User: The target is a lipid/polyisoprenoid-binding YceI-like domain-containing protein from Brevundimonas.

Its sequence is: MHTRFLIAAALVAGLAVASCERTSGPPGTPAPAAYTHAVTTDISGYYMPADPVRIGDWSLDHVFIGQASEFQTWEGGARSETFAPVMLQFDDASSPMAATDPGEAHSVTARVLPTRYEVTDTAVIFEGRSPELGRVVFDGRLDPDALATSRRTLGGGDGAVMTGTLTADGRTVRDVGLRWWMGD

The starting minibinder, 66 residues long, is: MLSREEEAELAFEALRARYREFIAIKRAWGQAPSPDMLEAFRRARRKIAEKYGLDPDDPRFFAPAR

This is the structural model for those sequences.
Amino acid sequence: MHTRFLIAAALVAGLAVASCERTSGPPGTPAPAAYTHAVTTDISGYYMPADPVRIGDWSLDHVFIGQASEFQTWEGGARSETFAPVMLQFDDASSPMAATDPGEAHSVTARVLPTRYEVTDTAVIFEGRSPELGRVVFDGRLDPDALATSRRTLGGGDGAVMTGTLTADGRTVRDVGLRWWMGD
Amino acid sequence: MLSREEEAELAFEALRARYREFIAIKRAWGQAPSPDMLEAFRRARRKIAEKYGLDPDDPRFFAPAR
């Protein structure tokens, strides 16, 4: 019972060696999967900040969560370089505007794909890497009842359905609130 | 309770209201809408039109009712 967390936390990689004596018991526990989901409701869609979220010149535009089949495809190993079931999109707010249909948008954006995620009906944990933003980490909590209401009203409710902490470009923003904006 | 046509009109009105709110919020923040979000609105419009058997390019769905 004594040094349990020390040994489990420090020596995970399948060590069969006693350190400070009583290491792990049997051969080490398999490492957690890098990508997991346990979602029982439809949480797919585009989640937009309720208030501006800026990290330097970068502005968080949305968090995207895909449908169940996209999680299954990704976790099965068929991984696109441009699309994932969880992604964060940032705009460089200092970049010039460029014409789009139907209007104008910032010409420089960053779409961050995951190197790790854990997604449930109540949690959205994301880690990714971007040449523009370095290591990006989002640790979010999802309110299933608020989300269900927002989806039923086509986003008519104004309150955040997800709240979390964002780290990017070596900076951390706490209390990020996200509204469900529309489905995928 | 509502007719199929009335349901379609409410869905399009809701989408137009979301789009206007989205643009207004981005303007208030001094930001432009992202391309991904603009495309998401276009897809949503197409999905509503398909659900109700309507032409997604029907002018009624691009302008406010008078």

Where does it sit?

Advisor: Two binder helices and their connecting loop lie across the target's strands and neighboring loops. The target offers nonpolar surface at Tyr46, Met48, Trp181 and Met182, and charges at Asp61, Arg111, Arg179 and Asp184. All structures and outcomes here are computed, with no experimental support.

User: What does Trp29Arg/Gly30Leu do to the binder?

Advisor: Trp29, ending the first helix, rests against target Pro49 through Pro52, while loop residue Gly30 has no lasting contact. The pair is predicted to be strongly beneficial and becomes the baseline, the design that subsequent replacements build on and are compared with.

The binder shifts. Arg29 hydrogen-bonds to the backbone of target Pro49 and Ala50, while Leu30 meets target Met97 and forms a backbone-to-backbone hydrogen bond with His106. Binder Gln31 also trades target Ser59 for the Leu60 backbone. Satisfying exposed backbone groups probably helps, though neither replacement can take sole credit.

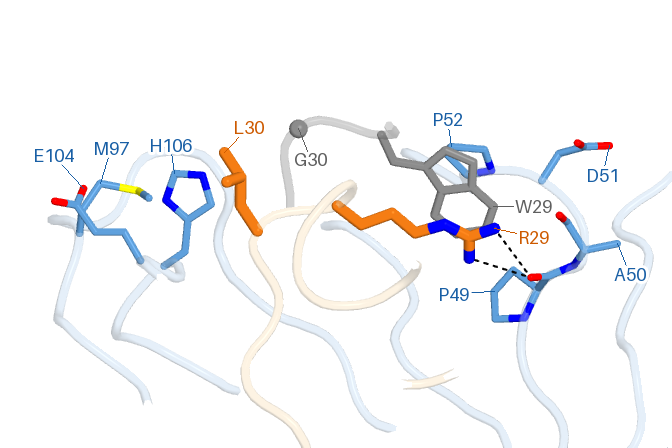
Trp29Arg/Gly30Leu near target Pro49, Ala50, Met97 and His106, with old side chains gray, new ones orange and target residues blue. The close-ups each come from a single predicted structure, whose polar contacts are dashed; the text counts only contacts that most of the models share.

User: What about Arg18Asn/Lys26Arg/Leu30His/Met37Tyr?

Advisor: In the first helix, Arg18 hydrogen-bonds to the backbone of target Gly155 and Trp180, and Lys26 pairs with target Asp61. Leu30 touches target Met97, and second-helix Met37 nestles among target Tyr46, Met48, His62 and Trp181. This variant ranks far worse and is dropped. It has no reliable placement, so lost reach at 18 or crowding at 37 are only possibilities.

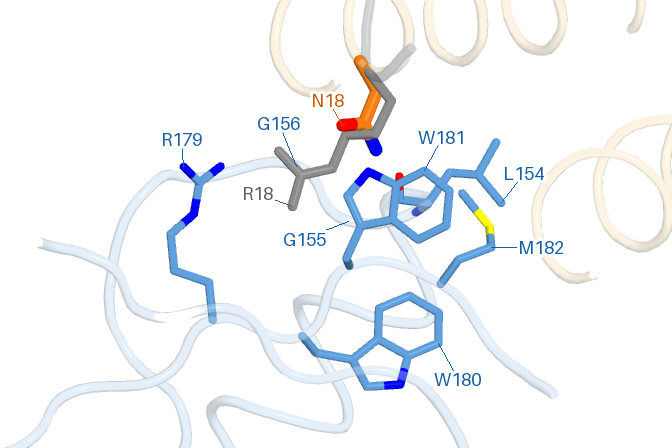
Arg18Asn, overlaid on the baseline pose, near target Gly155, Arg179 and Trp181.

User: And Phe12Val/Ser34Asp?

Advisor: First-helix Phe12 makes no lasting contact, and loop residue Ser34 grazes target His62 and Gln89. The pair is predicted to be neutral, so the baseline stays. Asp34 gains a hydrogen bond to target Gln89 and a salt bridge with Arg111, perhaps offset by the first helix losing a contact with target Met182 and a hydrogen bond to Gly155.

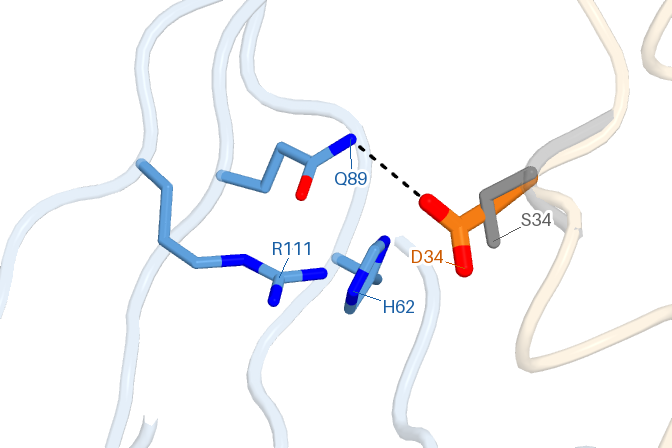
Ser34Asp with target His62, Gln89 and Arg111.

User: How does Arg29Gln/Leu30Gly/Ser34Tyr/Met37Gln fare?

Advisor: Arg29 and Leu30 hold target backbone, Ser34 skims target His62, and Met37 occupies the patch around target Met48. Predicted affinity decreases sharply, and the set is discarded. Tyr34 makes new contacts, including a hydrogen bond to target Asp91, but Gln29 disengages, Gly30 nearly does, and Gln37 keeps only target Tyr46. These losses apparently outweigh the gain.

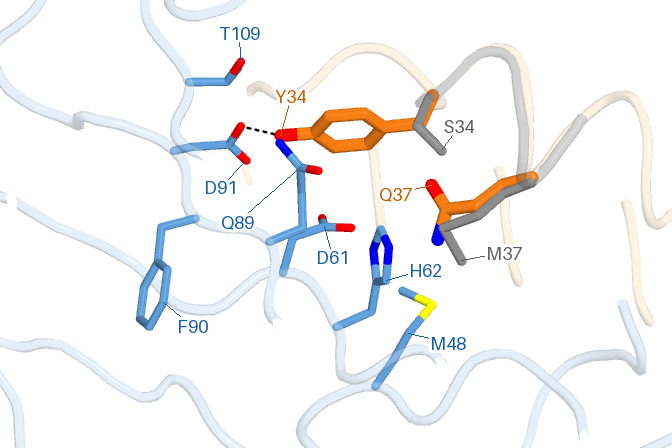
Met37Gln/Ser34Tyr with target Met48, His62, Gln89 and Asp91.

User: What happens with Arg18Ala/Phe22Tyr?

Advisor: Arg18 bonds to target backbone at Gly155 and Trp180, and Phe22, a turn along, lies against target Met48 and Trp181. The variant is expected to be a much weaker binder and is not kept. Tyr22 retains both partners, but Ala18 hardly reaches the target, and binder Gln31 loses its bond to target Leu60. Removing arginine's hydrogen bonds is a plausible cause, although the added hydroxyl may contribute.

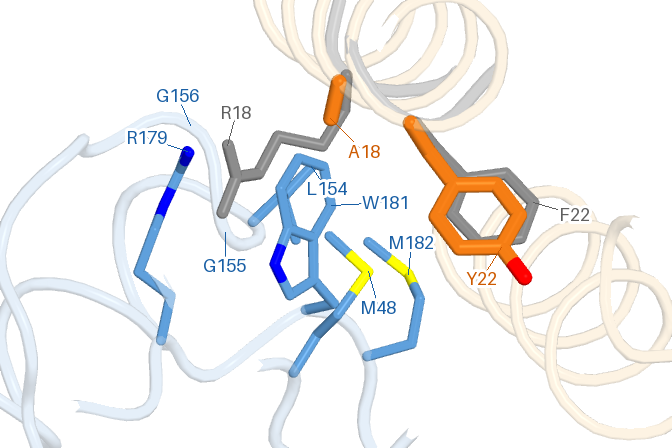
Arg18Ala/Phe22Tyr with target Met48, Gly155 and Trp181.

User: What about Ala8Lys/Phe12Val/Ile25Leu/Ala49Gly?

Advisor: Of these helical residues, only Ile25 even brushes the target, at Met48. The set is predicted to stabilize the complex, and all four replacements enter the baseline.

The new side chains add no contacts. Elsewhere, binder Ala14 reaches target Leu154, and Arg18 gains a backbone hydrogen bond with target Trp181 and contact with Met182 while releasing Trp180. The first helix may settle differently, but the contacts do not reveal which replacement matters.

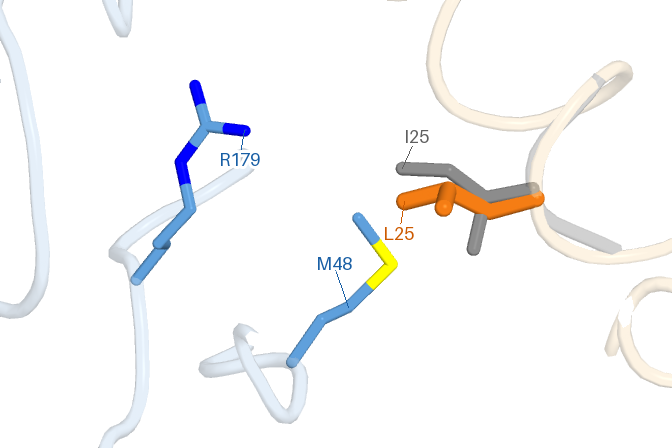
Ile25Leu with target Met48 and Arg179.

User: How does a round with Glu21Ile/Arg27Lys/Leu30Met/Ala40Ile go?

Advisor: Glu21 forms a salt bridge with target Arg179, while Arg27, Leu30 and second-helix Ala40 touch target Pro102, Met97 and Tyr46, respectively. The combination is predicted to be strongly deleterious, so the baseline holds. No dependable complex emerges, but isoleucine cannot supply the charge at 21 and may be too bulky at 40.

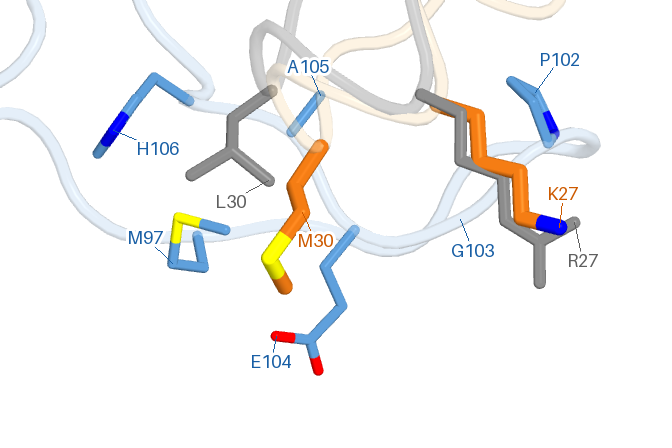
Leu30Met/Arg27Lys, superimposed on the baseline pose, near target Met97, Pro102 and His106.

User: And Arg18Ala/Phe22Tyr on the current baseline?

Advisor: Arg18 now engages target Leu154, Gly155, Trp181 and Met182, and Phe22 still meets target Met48 and Trp181. The pair again ranks far worse and is left out. Tyr22 keeps its neighbors, Ala18 retains only target Trp181, and binder Gln31 again loses target Leu60 and Asp61. Alanine seems unable to bridge the target's loop and strand as arginine does.

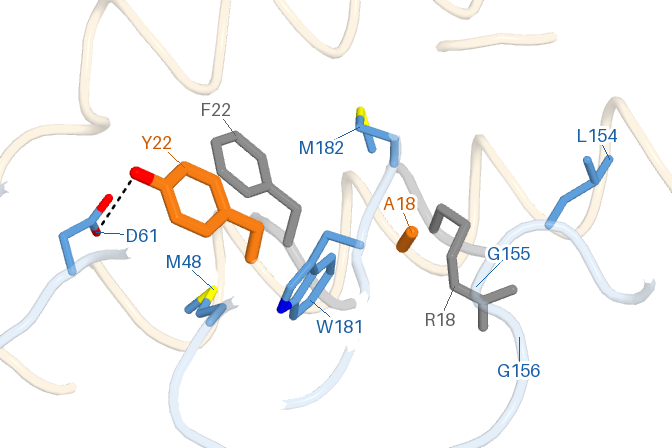
Arg18Ala/Phe22Tyr with target Met48, Leu154, Gly155 and Trp181.

User: What does Gln31Tyr/Ala40Met do?

Advisor: Loop residue Gln31 hydrogen-bonds to target Asp91 and the Leu60 backbone, and Ala40 abuts target Tyr46. Predicted affinity falls steeply, and neither replacement is kept. The new geometry is uncertain. A rigid ring may fail to reproduce the amide's bonds, and methionine may lack room.

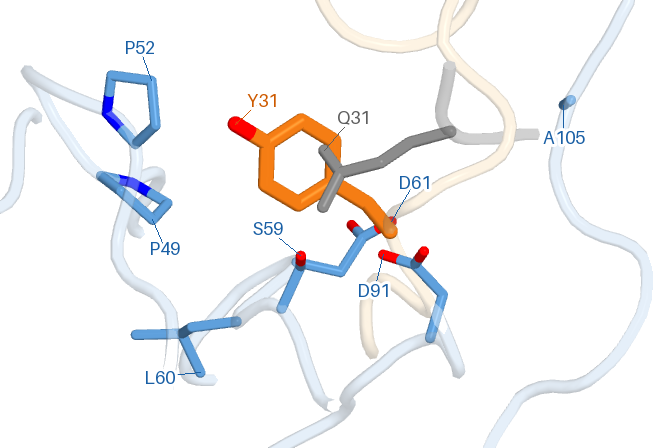
Gln31Tyr, overlaid on the baseline pose, near target Leu60, Asp61 and Asp91.

User: And Phe22Ser/Leu25Ala?

Advisor: Phe22 covers target Met48 and Trp181, with Leu25 at the edge of Met48. The pair is predicted to destabilize the complex greatly and is dropped. The binder cannot be placed reliably; shrinking both side chains probably strips nonpolar surface from the first helix's binding face.

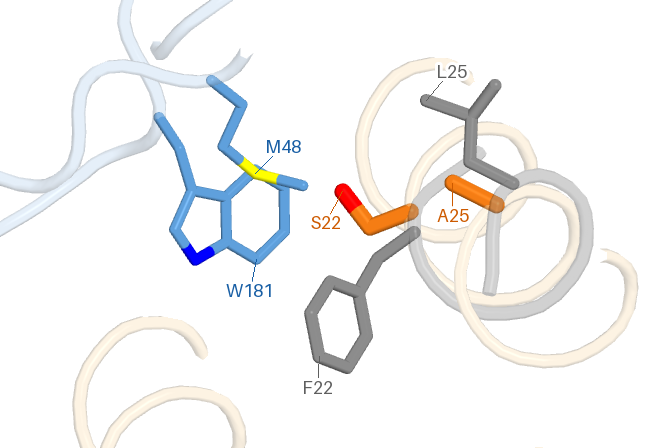
Phe22Ser/Leu25Ala with target Met48 and Trp181.

User: What about Glu21Phe/Arg27Met/Arg43Phe/Ala44Ile?

Advisor: Glu21 and second-helix Arg43 form salt bridges with target Arg179 and Asp184. Arg27 touches target Pro102, and Ala44 grazes target Met182. The variant ranks far worse, leaving the baseline unchanged. Its contacts are unresolved, but nonpolar side chains cannot preserve either charge pair, a likely cost.

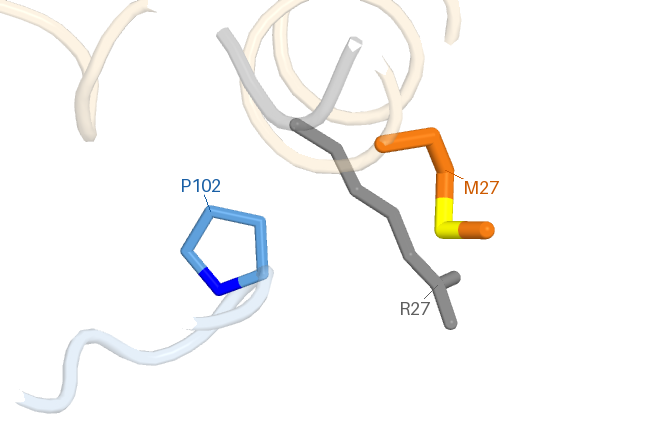
Arg27Met, superimposed on the baseline pose, beside target Pro102.

User: How does Phe22Leu/Asp36Glu/Met37Gln/Leu54Val fare?

Advisor: Phe22 and Met37 share target Met48 and Trp181, Asp36 touches target Tyr46 and pairs with Arg111, and loop residue Leu54 has no regular partner. A much weaker binder is expected, so the set is discarded. No trustworthy arrangement appears. Losing a ring and adding a polar amide plausibly undermines the shared nonpolar patch.

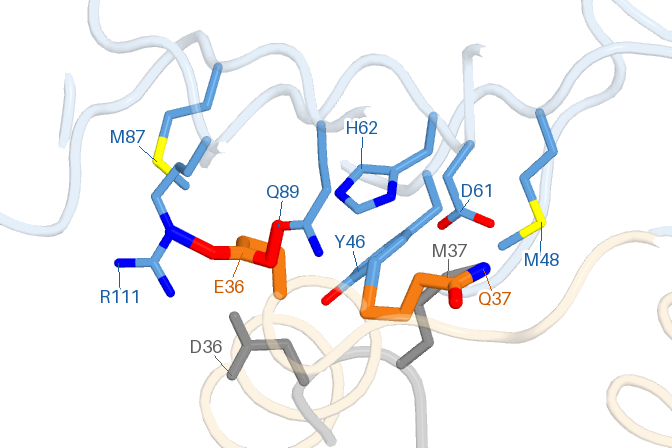
Met37Gln/Asp36Glu with target Tyr46, Met48, His62 and Arg111.

User: What happens with Arg18Lys/Phe41Trp?

Advisor: Arg18 bonds to the backbone of target Leu154 and Gly155 and, like second-helix Phe41, touches target Trp181 and Met182. The pair is predicted to be highly deleterious and is not adopted. With the placement uncertain, the explanation is tentative: lysine lacks arginine's broad hydrogen-bonding group, and tryptophan may overfill the space.

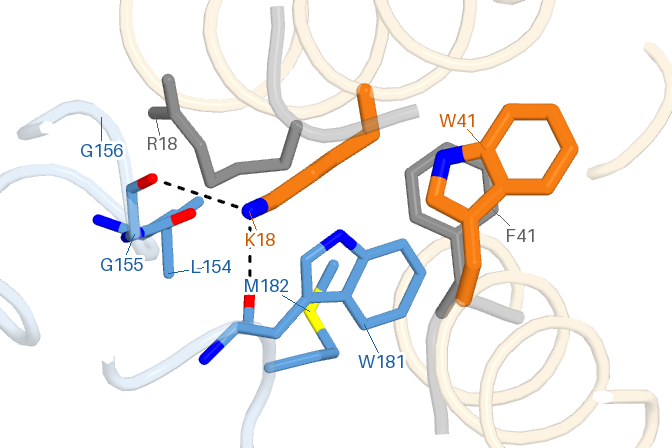
Arg18Lys/Phe41Trp with target Leu154, Gly155, Trp181 and Met182.

User: And Arg29Lys/Gln31Phe?

Advisor: Arg29 bonds to target backbone at Pro49 and Ala50, and Gln31 to target Leu60 and Asp91. Predicted affinity decreases greatly, so the baseline stands. The new contacts cannot be read with confidence. Phenylalanine's side chain cannot make the amide's hydrogen bonds, and lysine may span neighboring carbonyls less well.

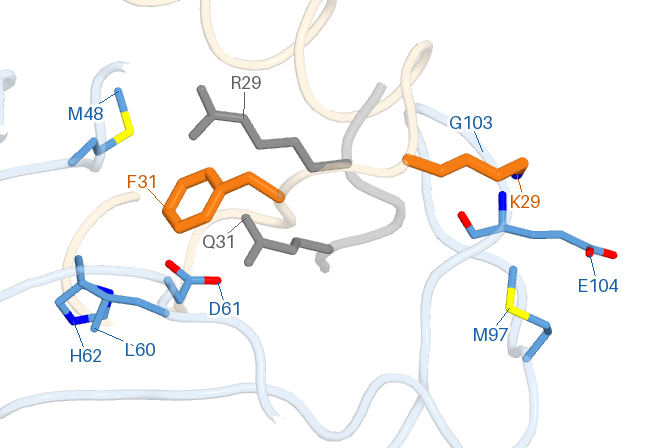
Gln31Phe/Arg29Lys, overlaid on the baseline pose, near target Met48, Leu60 and Asp61.

User: What does Ser34Arg/Ala40Lys do?

Advisor: Ser34 lightly contacts target His62 and Gln89, and Ala40 sits against target Tyr46. This round ranks far worse and is set aside. The variant finds no convincing position. Both long, positive side chains may crowd the interface, and Arg34 could be repelled by target Arg111.

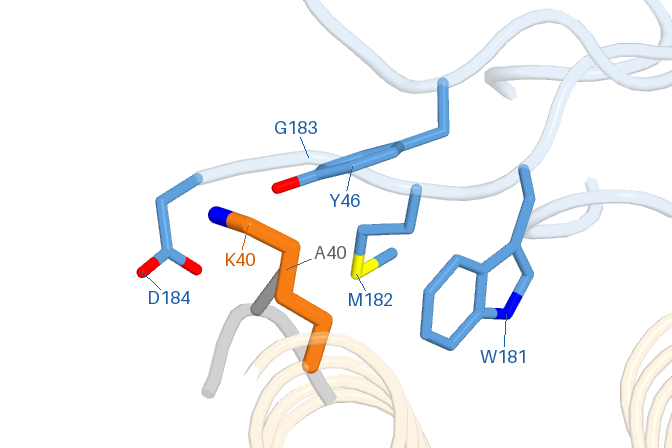
Ala40Lys with target Tyr46, Met182 and Asp184.

User: What about Phe22Tyr/Leu30Gly/Ala32Pro/Ala44Arg?

Advisor: Phe22 meets target Met48 and Trp181, and Leu30 meets target Met97 and His106. Loop residue Ala32 skims target Asp61, Thr100 and Ala105, as Ala44 does Met182. The set is predicted to be deleterious and is not carried forward.

The binder shifts, with Gly30 disengaged and Pro32 taking over target Met97 and His106. Tyr22 adds a hydrogen bond to target Asp61, and Arg44 reaches target Met182. These gains may only partly compensate for the lost loop hydrogen bond and for first-helix contacts lost at target Leu154 and Met182.

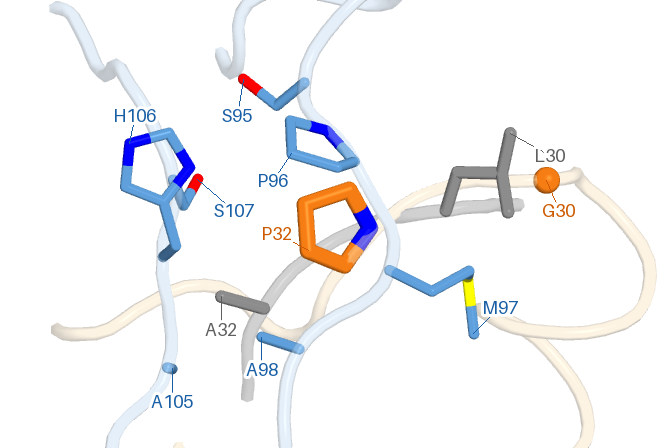
Ala32Pro/Leu30Gly with target Met97, Ala105 and His106.

User: How does Glu21Ala/Arg29Phe/Asp36Asn/Ala40Met fare?

Advisor: Glu21 and Asp36 pair with target Arg179 and Arg111, Arg29 holds the target's Pro49 and Ala50 backbone, and Ala40 touches target Tyr46. The combination is predicted to destabilize the complex severely and is dropped. No reliable structure results, plausibly because several polar anchors disappear together.

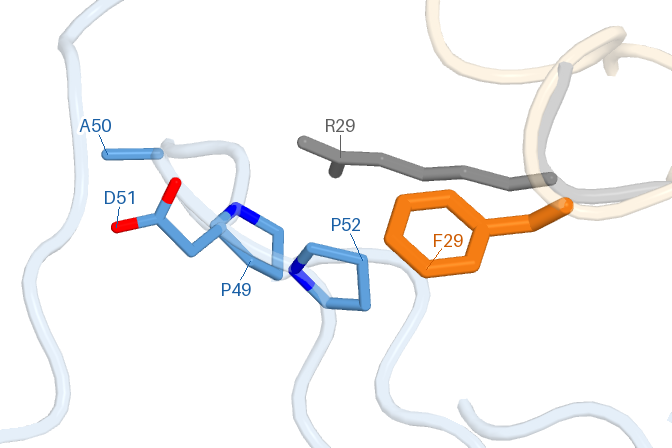
Arg29Phe, superimposed on the baseline pose, near target Pro49 through Pro52.

User: And Pro33His/Arg43Lys?

Advisor: Loop residue Pro33 leans on target Pro102, and Arg43 pairs with target Asp184. The variant is expected to be a far weaker binder, so the baseline remains. Its placement is unclear. Losing proline may loosen the loop, or lysine may pair less well despite keeping the charge.

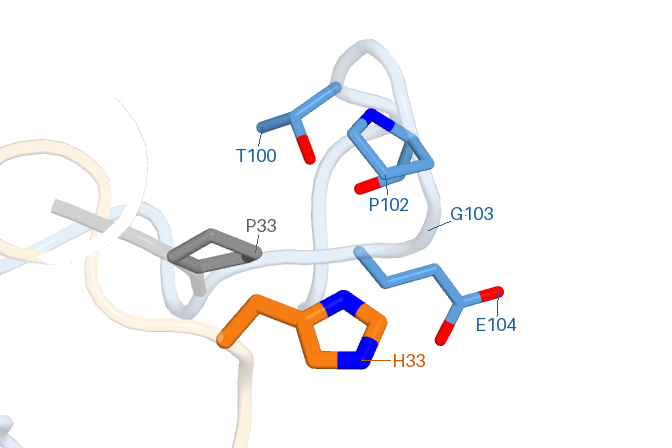
Pro33His with target Thr100, Pro102 and Glu104.

User: Which design ranks best overall?

Advisor: The one carrying Ala8Lys/Phe12Val/Ile25Leu/Trp29Arg/Gly30Leu/Ala49Gly. It ranks far better than the start, and its interface is predicted with confidence.

Its sequence is: MLSREEEKELAVEALRARYREFIALKRARLQAPSPDMLEAFRRARRKIGEKYGLDPDDPRFFAPAR

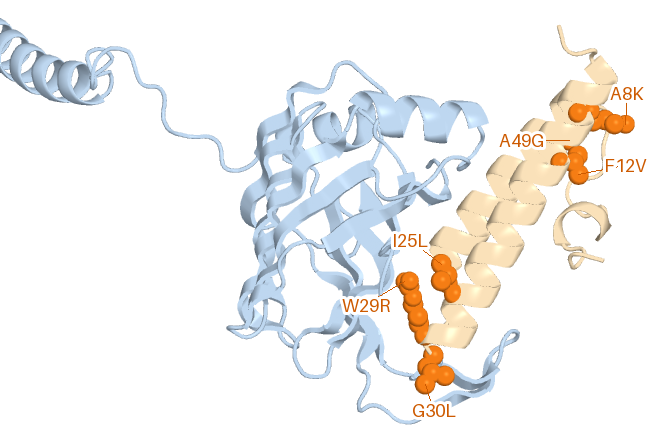
The final complex, with the target pale blue, the binder pale orange and side chains that differ from the start as orange spheres.

User: What does this target want from a binder?

Advisor: The predictions favor a nonpolar center, with binder Phe22, Met37 and Phe41 covering target Tyr46, Met48, Trp181 and Met182, and a small Ala40 alongside. Around it, they favor hydrogen bonds to exposed target backbone: from arginine at binder positions 18 and 29, glutamine at 31, and the main chain of Leu30, whose side chain covers target Met97. Complementary charges complete the modelled interface, with binder Glu21, Lys26, Asp36 and Arg43 facing target Arg179, Asp61, Arg111 and Asp184, respectively.

They disfavor combinations that shrink the central side chains or make them polar, enlarge position 40, put a ring at 31, or remove the charge pairs. Even lysine for arginine appears only in poorly ranked variants, and extra contacts at 34 bring no net predicted gain in the combinations tried. Because every round changes several residues, these preferences are inferred from groups. They favor preserving the center and its polar anchors while varying positions at or beyond the interface's edge.